Side-chain substitutions in a minibinder for a Halomonas acetyltransferase

The target, a GNAT family acetyltransferase from Halomonas: MERLALQKMDDVRFAERLILGNMQADYMRHDMKWDSNQFAKSWLETTNYALKNGKQTIGLVRVKIQAELFYLIDLQVMESWRGQGVGSKVLDEVRYKAREANCVALRLKVFADSEAVQLYLRKGFQTVKQEGALLFMEARL

The starting binder, 71 residues long: SDEDFKENLSALVDFMLEDIGEENMTEEEKAKVRRVREMLDNGASKEEISEFLDEFWDRVFAPLMERLFGL

This is the structural model for those sequences.
């Protein structure tokens, strides 16, 4: 594995395809439909990164700062790169960026039945709220 | 930030004009996309652009995404 980096990106179609490809089964399981308008509106308001391994794009990270809170809106890793500690390394980088921005906490939403919940727990997140199938998780900085 | 918003919107407009292509748009859709480009080029505020975008999502973007990608 080469060196992981977050690089600002503007390829909205790539982002949409990756999110849908990764999340379609979860959305179907929870009776949620993709809303292209809501995605585009969210895209405009987030900082959007390609997750790079060397020159190769292997995922997507989208974040938003509101007040002193750092929100991880999307963390998507291409299937061929899963299970290799990529998510953990990205979370370390996200934590670093949040501290540079003087935020007091990281926040995210995740489906309660997602395998990612265990990663977030290991990285110091805890559930602060649940709405339906979604956990709202926070890590204090 | 307002800069992120404008940069991201410019990229979305480029995607619509260059990747989708005007040949795949109605005349109304083309006019509205070009109007967004004009507002960006003329330094319109995020607030002014957002007001224009209120109907843009339903009249332009959603129809395009449904028609071309089934989304």
């Amino acid at each position: 594995m080469e060196r992981l980096a977050l690089q600002k990106m503007d390829d909205v179609r790539f982002a949409e395809r990756l999110i849908l490809g990764n999340m379609q089964a979860d959305y179907m399981r929870h009776d949620m439909k993709w809303d292209s308008n809501q995605f585009a509106k969210s895209w405009l308001e987030t900082t959007n990164y390609a997750l790079k391994n060397g020159k190769q794009t292997i995922g997507l990270v989208r974040v938003k700062i509101q007040a002193e809170l750092f929100y991880l809106i999307d963390l998507q890793v291409m299937e061929s790169w899963r299970g290799q500690g990529v998510g953990s390394k990205v979370l370390d980088e996200v934590r670093y960026k949040a501290r540079e921005a003087n935020c007091v906490a990281l926040r995210l939403k995740v489906f309660a039945d997602s395998e990612a919940v265990q990663l977030y727990l290991r990285k110091g997140f805890q559930t602060v709220k649940q709405e339906g199938a979604l956990l709202f998780m926070e890590a204090r900085l | 930030s307002d800069e992120d918003f404008k940069e991201n919107l410019s990229a979305l407009v480029d995607f619509m004009l260059e990747d989708i292509g005007e040949e795949n748009m109605t005349e109304e859709e083309k006019a509205k996309v070009r109007r967004v480009r004009e507002m960006l080029d003329n330094g319109a505020s995020k607030e002014e652009i957002s007001e224009f975008l209120d109907e843009f999502w339903d009249r332009v973007f959603a129809p395009l995404m449904e028609r071309l990608f089934g989304l």

The site is largely helical. Binder helix 1 meets the target's K8, D10, V12 and R13 and its stretch from W43 to T47. Binder helix 3 follows the target helix from S36 to E45 and also reaches R13. All structures and binding effects here are model predictions, not experimental findings.

Each step substitutes binder residues in the best design so far, and substitutions carry forward only where stated.

Q: What happens with A11S in helix 1 and F69L in helix 3?

A: The modelled interface deteriorates sharply. S11 still meets target D10, and L69 target R13, but the binder's D4 loses its salt bridge to target K8. Leucine may cover arginine less well than a flat ring does, though either substitution could be responsible.

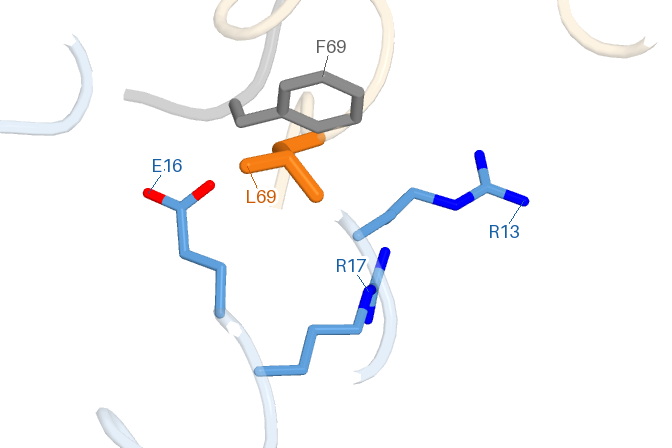
F69L beside target R13, E16 and R17, with the old side chain gray, the new one orange and target residues blue. Throughout, dashed lines are the polar contacts of just the one model drawn; some don't hold up in repeat predictions, and the text doesn't count them.

Q: How does L53F in helix 3 fare?

A: It is predicted to be very harmful. L53 only grazes target L44, and with phenylalanine the model cannot place the binder reliably. The ring may be too bulky here.

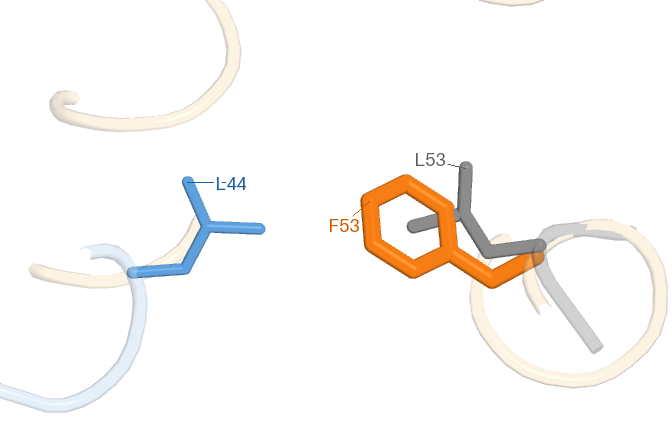
L53F near target L44.

Q: What about D4E in helix 1 with K46S in helix 3?

A: The pair is expected to reduce affinity. E4 keeps the hydrogen bond to target T47 but loses the salt bridge to target K8, while S46 gives up the bridge to target E45. Those losses probably outweigh a new contact between binder L12 and target V12.

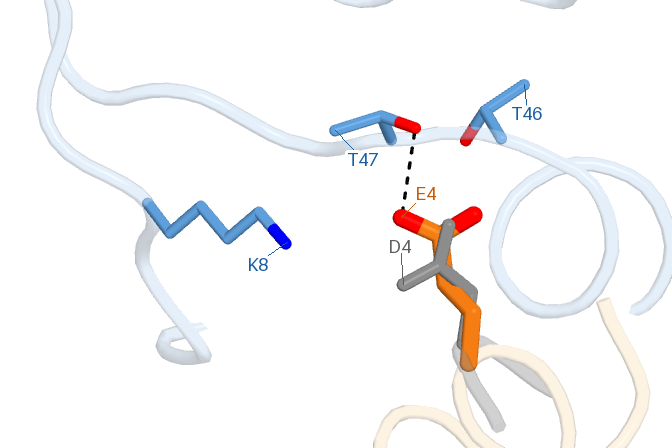
D4E with target K8, T46 and T47.

Q: What follows from K46D plus L71K at the binder's tail?

A: This variant is far less likely to bind, by the model, and finds no dependable position. Aspartate could repel target E45, which K46 attracts. L71K also puts a charge where leucine brushes target R13, E16, L20 and S36, so the cause is uncertain.

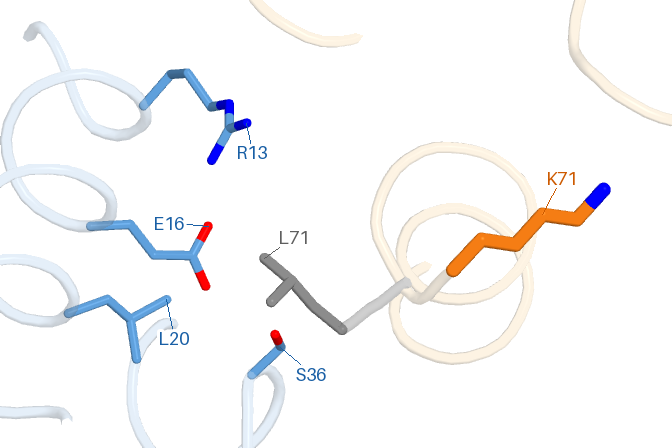
L71K laid onto the earlier design's pose, near target R13, E16, L20 and S36.

Q: How do W57Q and F69W, both in helix 3, affect the design?

A: They are predicted to impair binding severely. W57 lies against target N37, A40, K41 and L44, and F69 against target R13, but the variant's placement is uncertain. Glutamine probably cannot replace tryptophan's broad surface, although the larger ring at 69 may also matter.

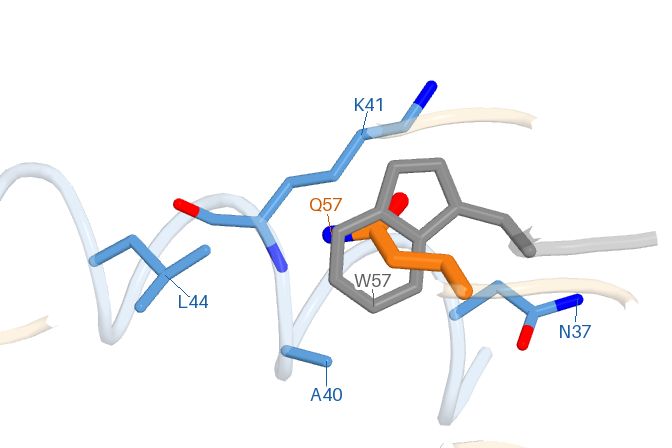
W57Q facing target N37, A40, K41 and L44.

Q: What does K32E in helix 2 do?

A: It is predicted to be helpful and is carried forward. Neither side chain holds a contact with the target. Elsewhere, binder N8 gains a backbone hydrogen bond to target W43, and binder L71 meets target W34. The charge reversal may act indirectly, but the contacts do not show how.

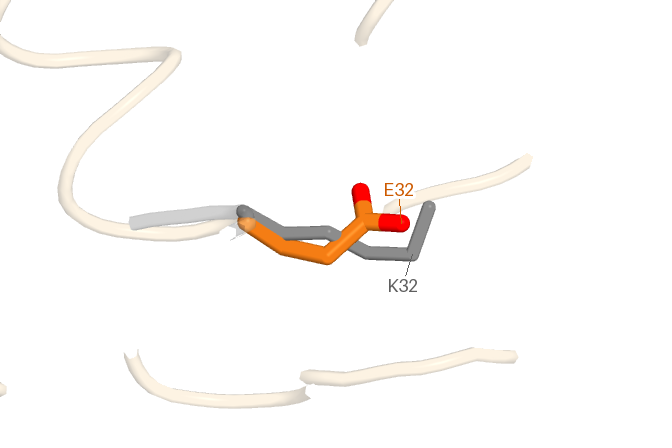
K32E, with no target residue near enough to draw.

Q: What comes of N8I and F15Y in helix 1?

A: Expected affinity falls steeply, and no clear binding arrangement emerges. Isoleucine's side chain cannot reproduce the hydrogen bonds from N8 to the target backbone at W43 and T46. Tyrosine adds a hydroxyl to a ring resting on target V12 and R13. Either could be costly.

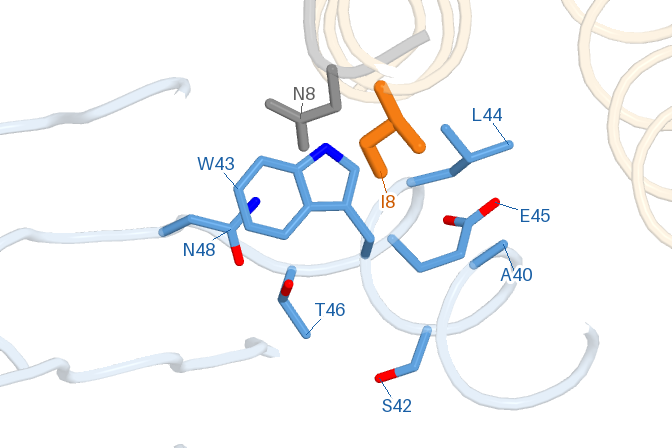
N8I laid onto the earlier design's pose, with target residues including W43, L44 and T46.

Q: And F15L on its own?

A: This is predicted to be very harmful, leaving the binder without a reliable placement. The smaller, branched leucine probably cannot cover target V12 and R13 as the ring does.

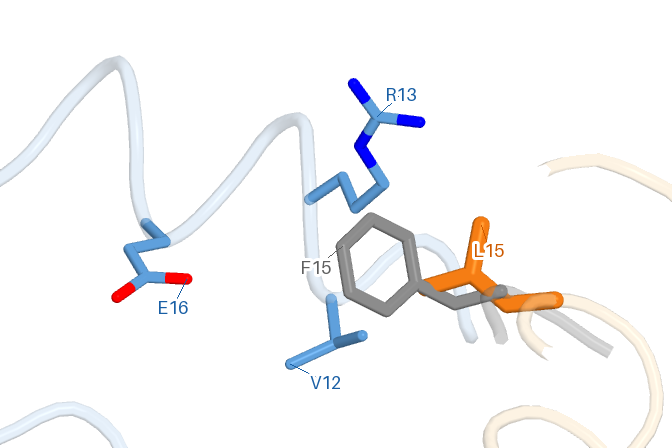
F15L beside target V12, R13 and E16.

Q: How does F15R compare with the best design so far?

A: The modelled interface deteriorates greatly. Arginine forms salt bridges with target D10 and D11 but abandons V12 and R13. Backbone hydrogen bonds from binder N8 and A62 disappear, as does binder L71's contact with target W34. New charge pairs apparently cannot repay the lost packing.

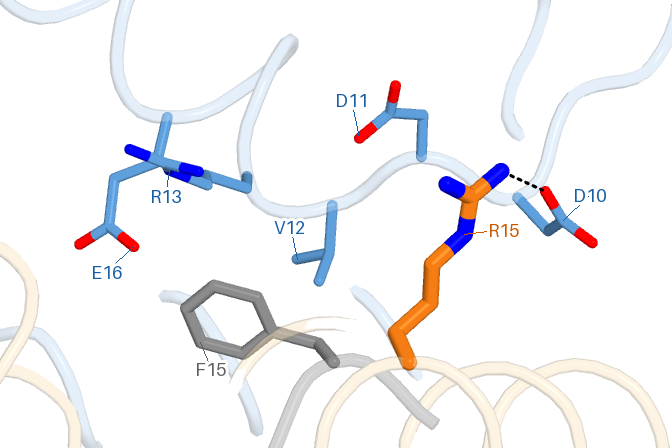
F15R among target D10, D11, V12, R13 and E16.

Q: What is the effect of A62G with F69Y in helix 3?

A: The pair is predicted to improve binding, and both are kept. G62 retains the backbone hydrogen bond to target N37, Y69 stays against target R13, and binder F61 now reaches N37. Removing a methyl may let the helix settle closer, or tyrosine may suit arginine better; this step cannot separate the two.

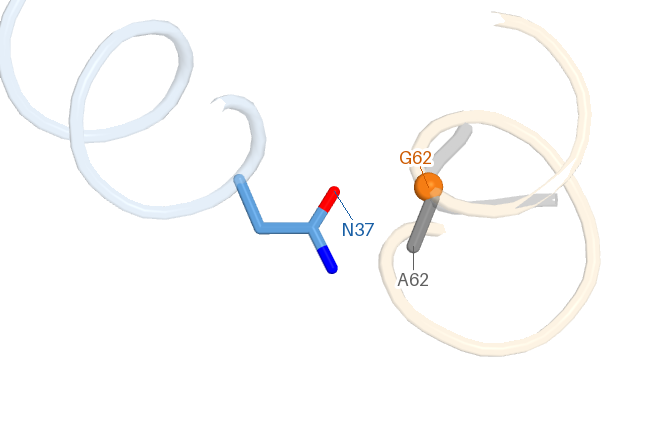
A62G next to target N37.

Q: What do L9M and F15M do in helix 1?

A: By the model, binding becomes much less likely. L9 rests on target L44 and F15 on target V12 and R13, whereas the variant cannot be positioned with confidence. Losing the ring at 15 is a plausible cause, given the earlier single substitutions.

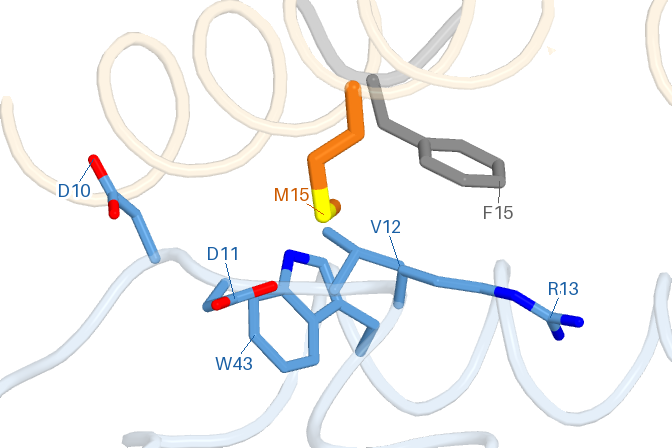
F15M laid onto the earlier design's pose, near target D10, D11, V12, R13 and W43.

Q: What about M16L in helix 1 with F61Y in helix 3?

A: Together they are expected to enhance affinity, and both carry forward. Binder position 16 has no lasting target contact either way, and Y61 covers target S36, N37 and A40 as F61 does. Binder D4 gains a hydrogen bond to target T47 and binder N8 one to target L44, while N8's backbone bond to target W43 and binder L71's contact with target W34 go. These mixed shifts single out neither substitution.

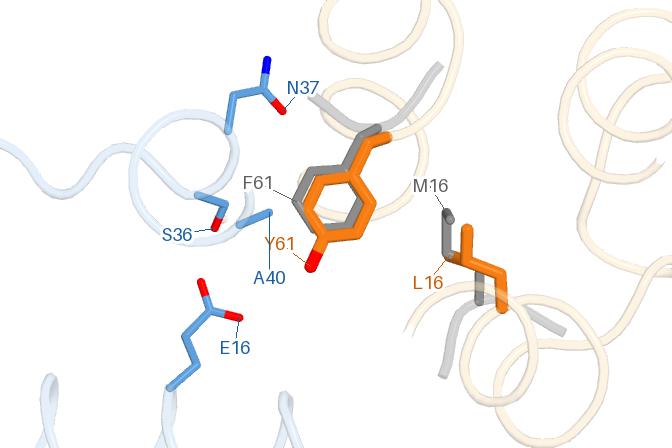
F61Y and M16L with target E16, S36, N37 and A40.

Q: How does L53A fare?

A: It is predicted to be harmful. Alanine loses the light contact with target L44, and binder D58 loses its hydrogen bond to target N37. Since phenylalanine also fares poorly, leucine's intermediate size seems to fit.

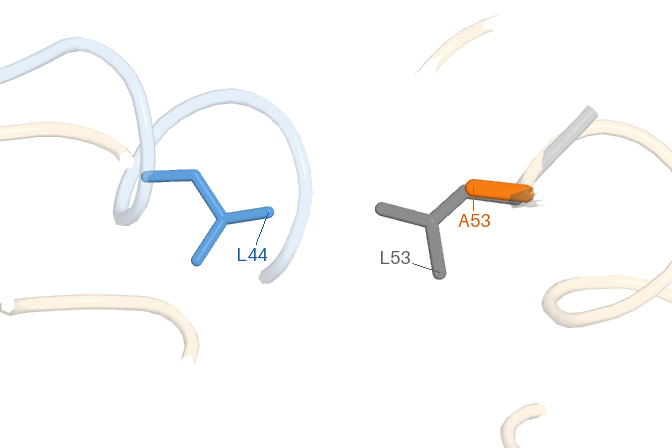
L53A near target L44.

Q: What happens with W57L and G62A?

A: The pair is predicted to impair binding. Both positions keep their backbone hydrogen bonds to target N37, but L57 falls short of target L44, and binder Y61 leaves N37. New contacts, including a salt bridge from binder D54 to target K41, apparently do not compensate. The smaller side chain at 57 and the restored methyl at 62 may both contribute.

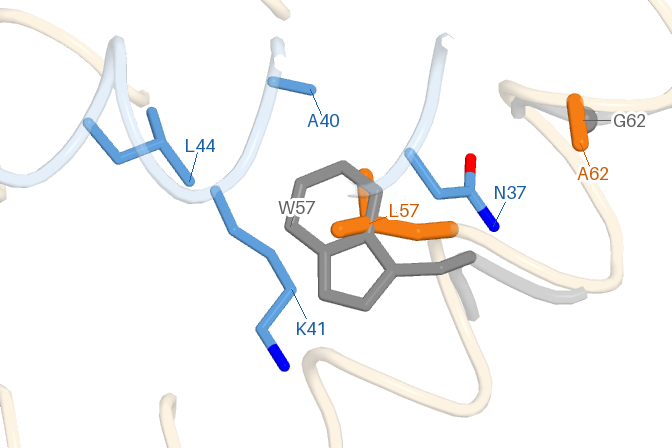
W57L and G62A facing target N37, A40, K41 and L44.

Q: What does combining D4E with L9M do?

A: It is predicted to be harmless but brings no clear gain, so neither is kept. E4 holds both the salt bridge to target K8 and the hydrogen bond to target T47, and M9 still meets target L44. This tolerance suggests that K46S and F15M account for the earlier setbacks involving these substitutions, although the surrounding design differs.

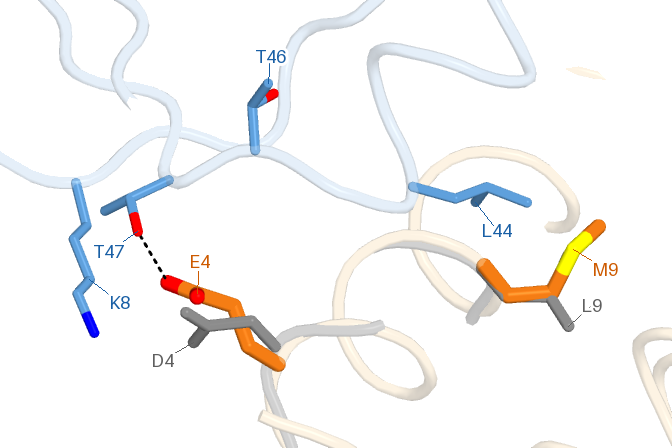
D4E and L9M with target K8, L44, T46 and T47.

Q: And N8F together with F15N?

A: They are expected to reduce affinity greatly, and no trustworthy arrangement remains. The exchange puts a ring where an amide bonds to the target backbone at W43, L44 and T46, and an amide where a ring covers target V12 and R13. Both are plausibly mismatches.

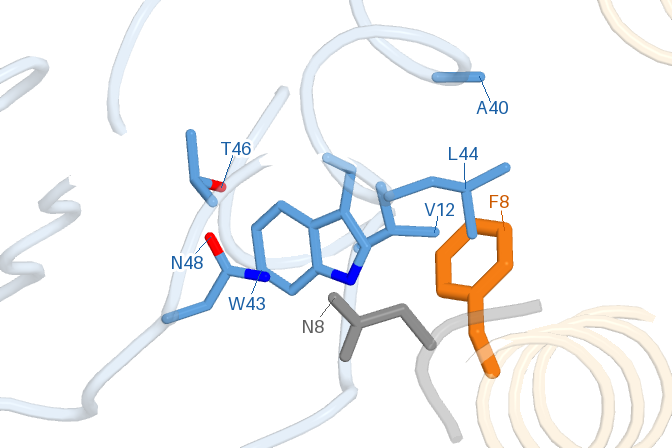
N8F amid target residues including W43, L44 and T46.

Q: What is the result of L9I?

A: The modelled interface deteriorates. I9 still touches target L44, but distant binder L71 loses contact with target L20. Unlike leucine and methionine, isoleucine branches next to the backbone, which may suit this helix less well.

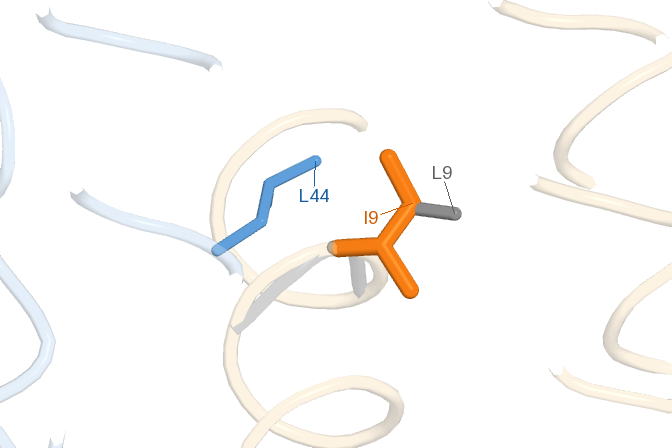
L9I beside target L44.

Q: How do W57Q and Y61S fare together?

A: The model makes binding far less likely and cannot settle on a placement. Two rings that span target S36, N37, A40, K41 and L44 become smaller polar groups, probably removing much of the packing along that helix.

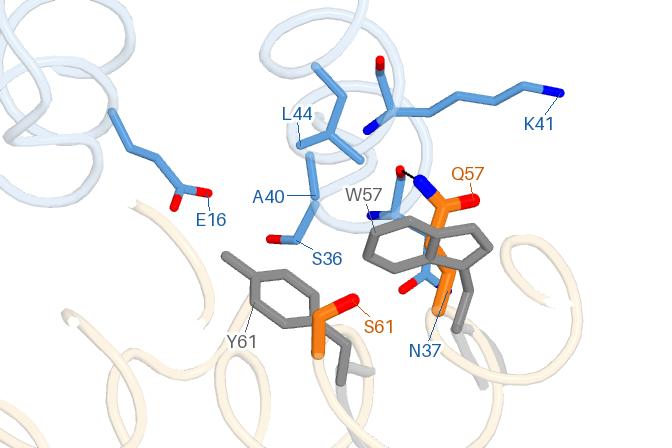
W57Q and Y61S with target E16, S36, N37, A40, K41 and L44.

The best design overall carries M16L, K32E, F61Y, A62G and F69Y. By the model, it is far more likely to bind than the start, and its interface is predicted with confidence.

Its sequence: SDEDFKENLSALVDFLLEDIGEENMTEEEKAEVRRVREMLDNGASKEEISEFLDEFWDRVYGPLMERLYGL

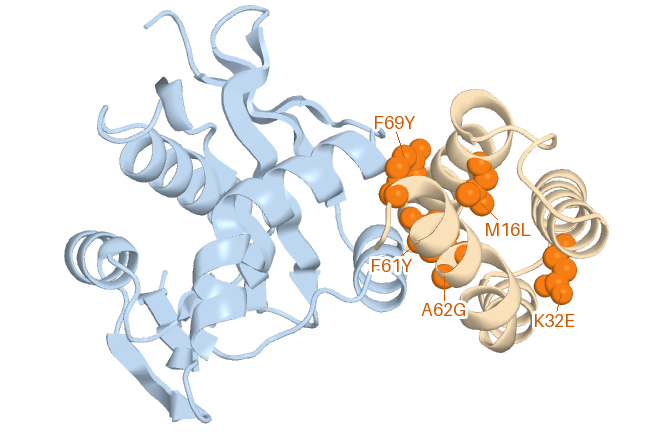
The final complex, with the target pale blue, the binder pale orange and side chains that differ from the start as orange spheres.

The predictions favor a binder that lays aromatic rings across this site: F15 on target V12 and R13, W57 along the target helix from N37 to L44, Y61 over target S36, N37 and A40, and Y69 on target R13. The evidence is most direct for F15, as the others change only in pairs. Around the rings, they favor an amide at binder position 8 for the target backbone, an acid at 4 for target K8, and lysine at 46 for target E45. Near target L44, leucine suits binder position 53, and leucine or methionine suits 9. Binder E32 is favored without direct contact, while G62 and L16 are supported only alongside their partner substitutions.

The changes to avoid, by the model, are trading those rings for aliphatic or polar side chains, resizing binder position 53 and placing isoleucine at 9. Even new salt bridges appear a poor exchange for a well-seated ring.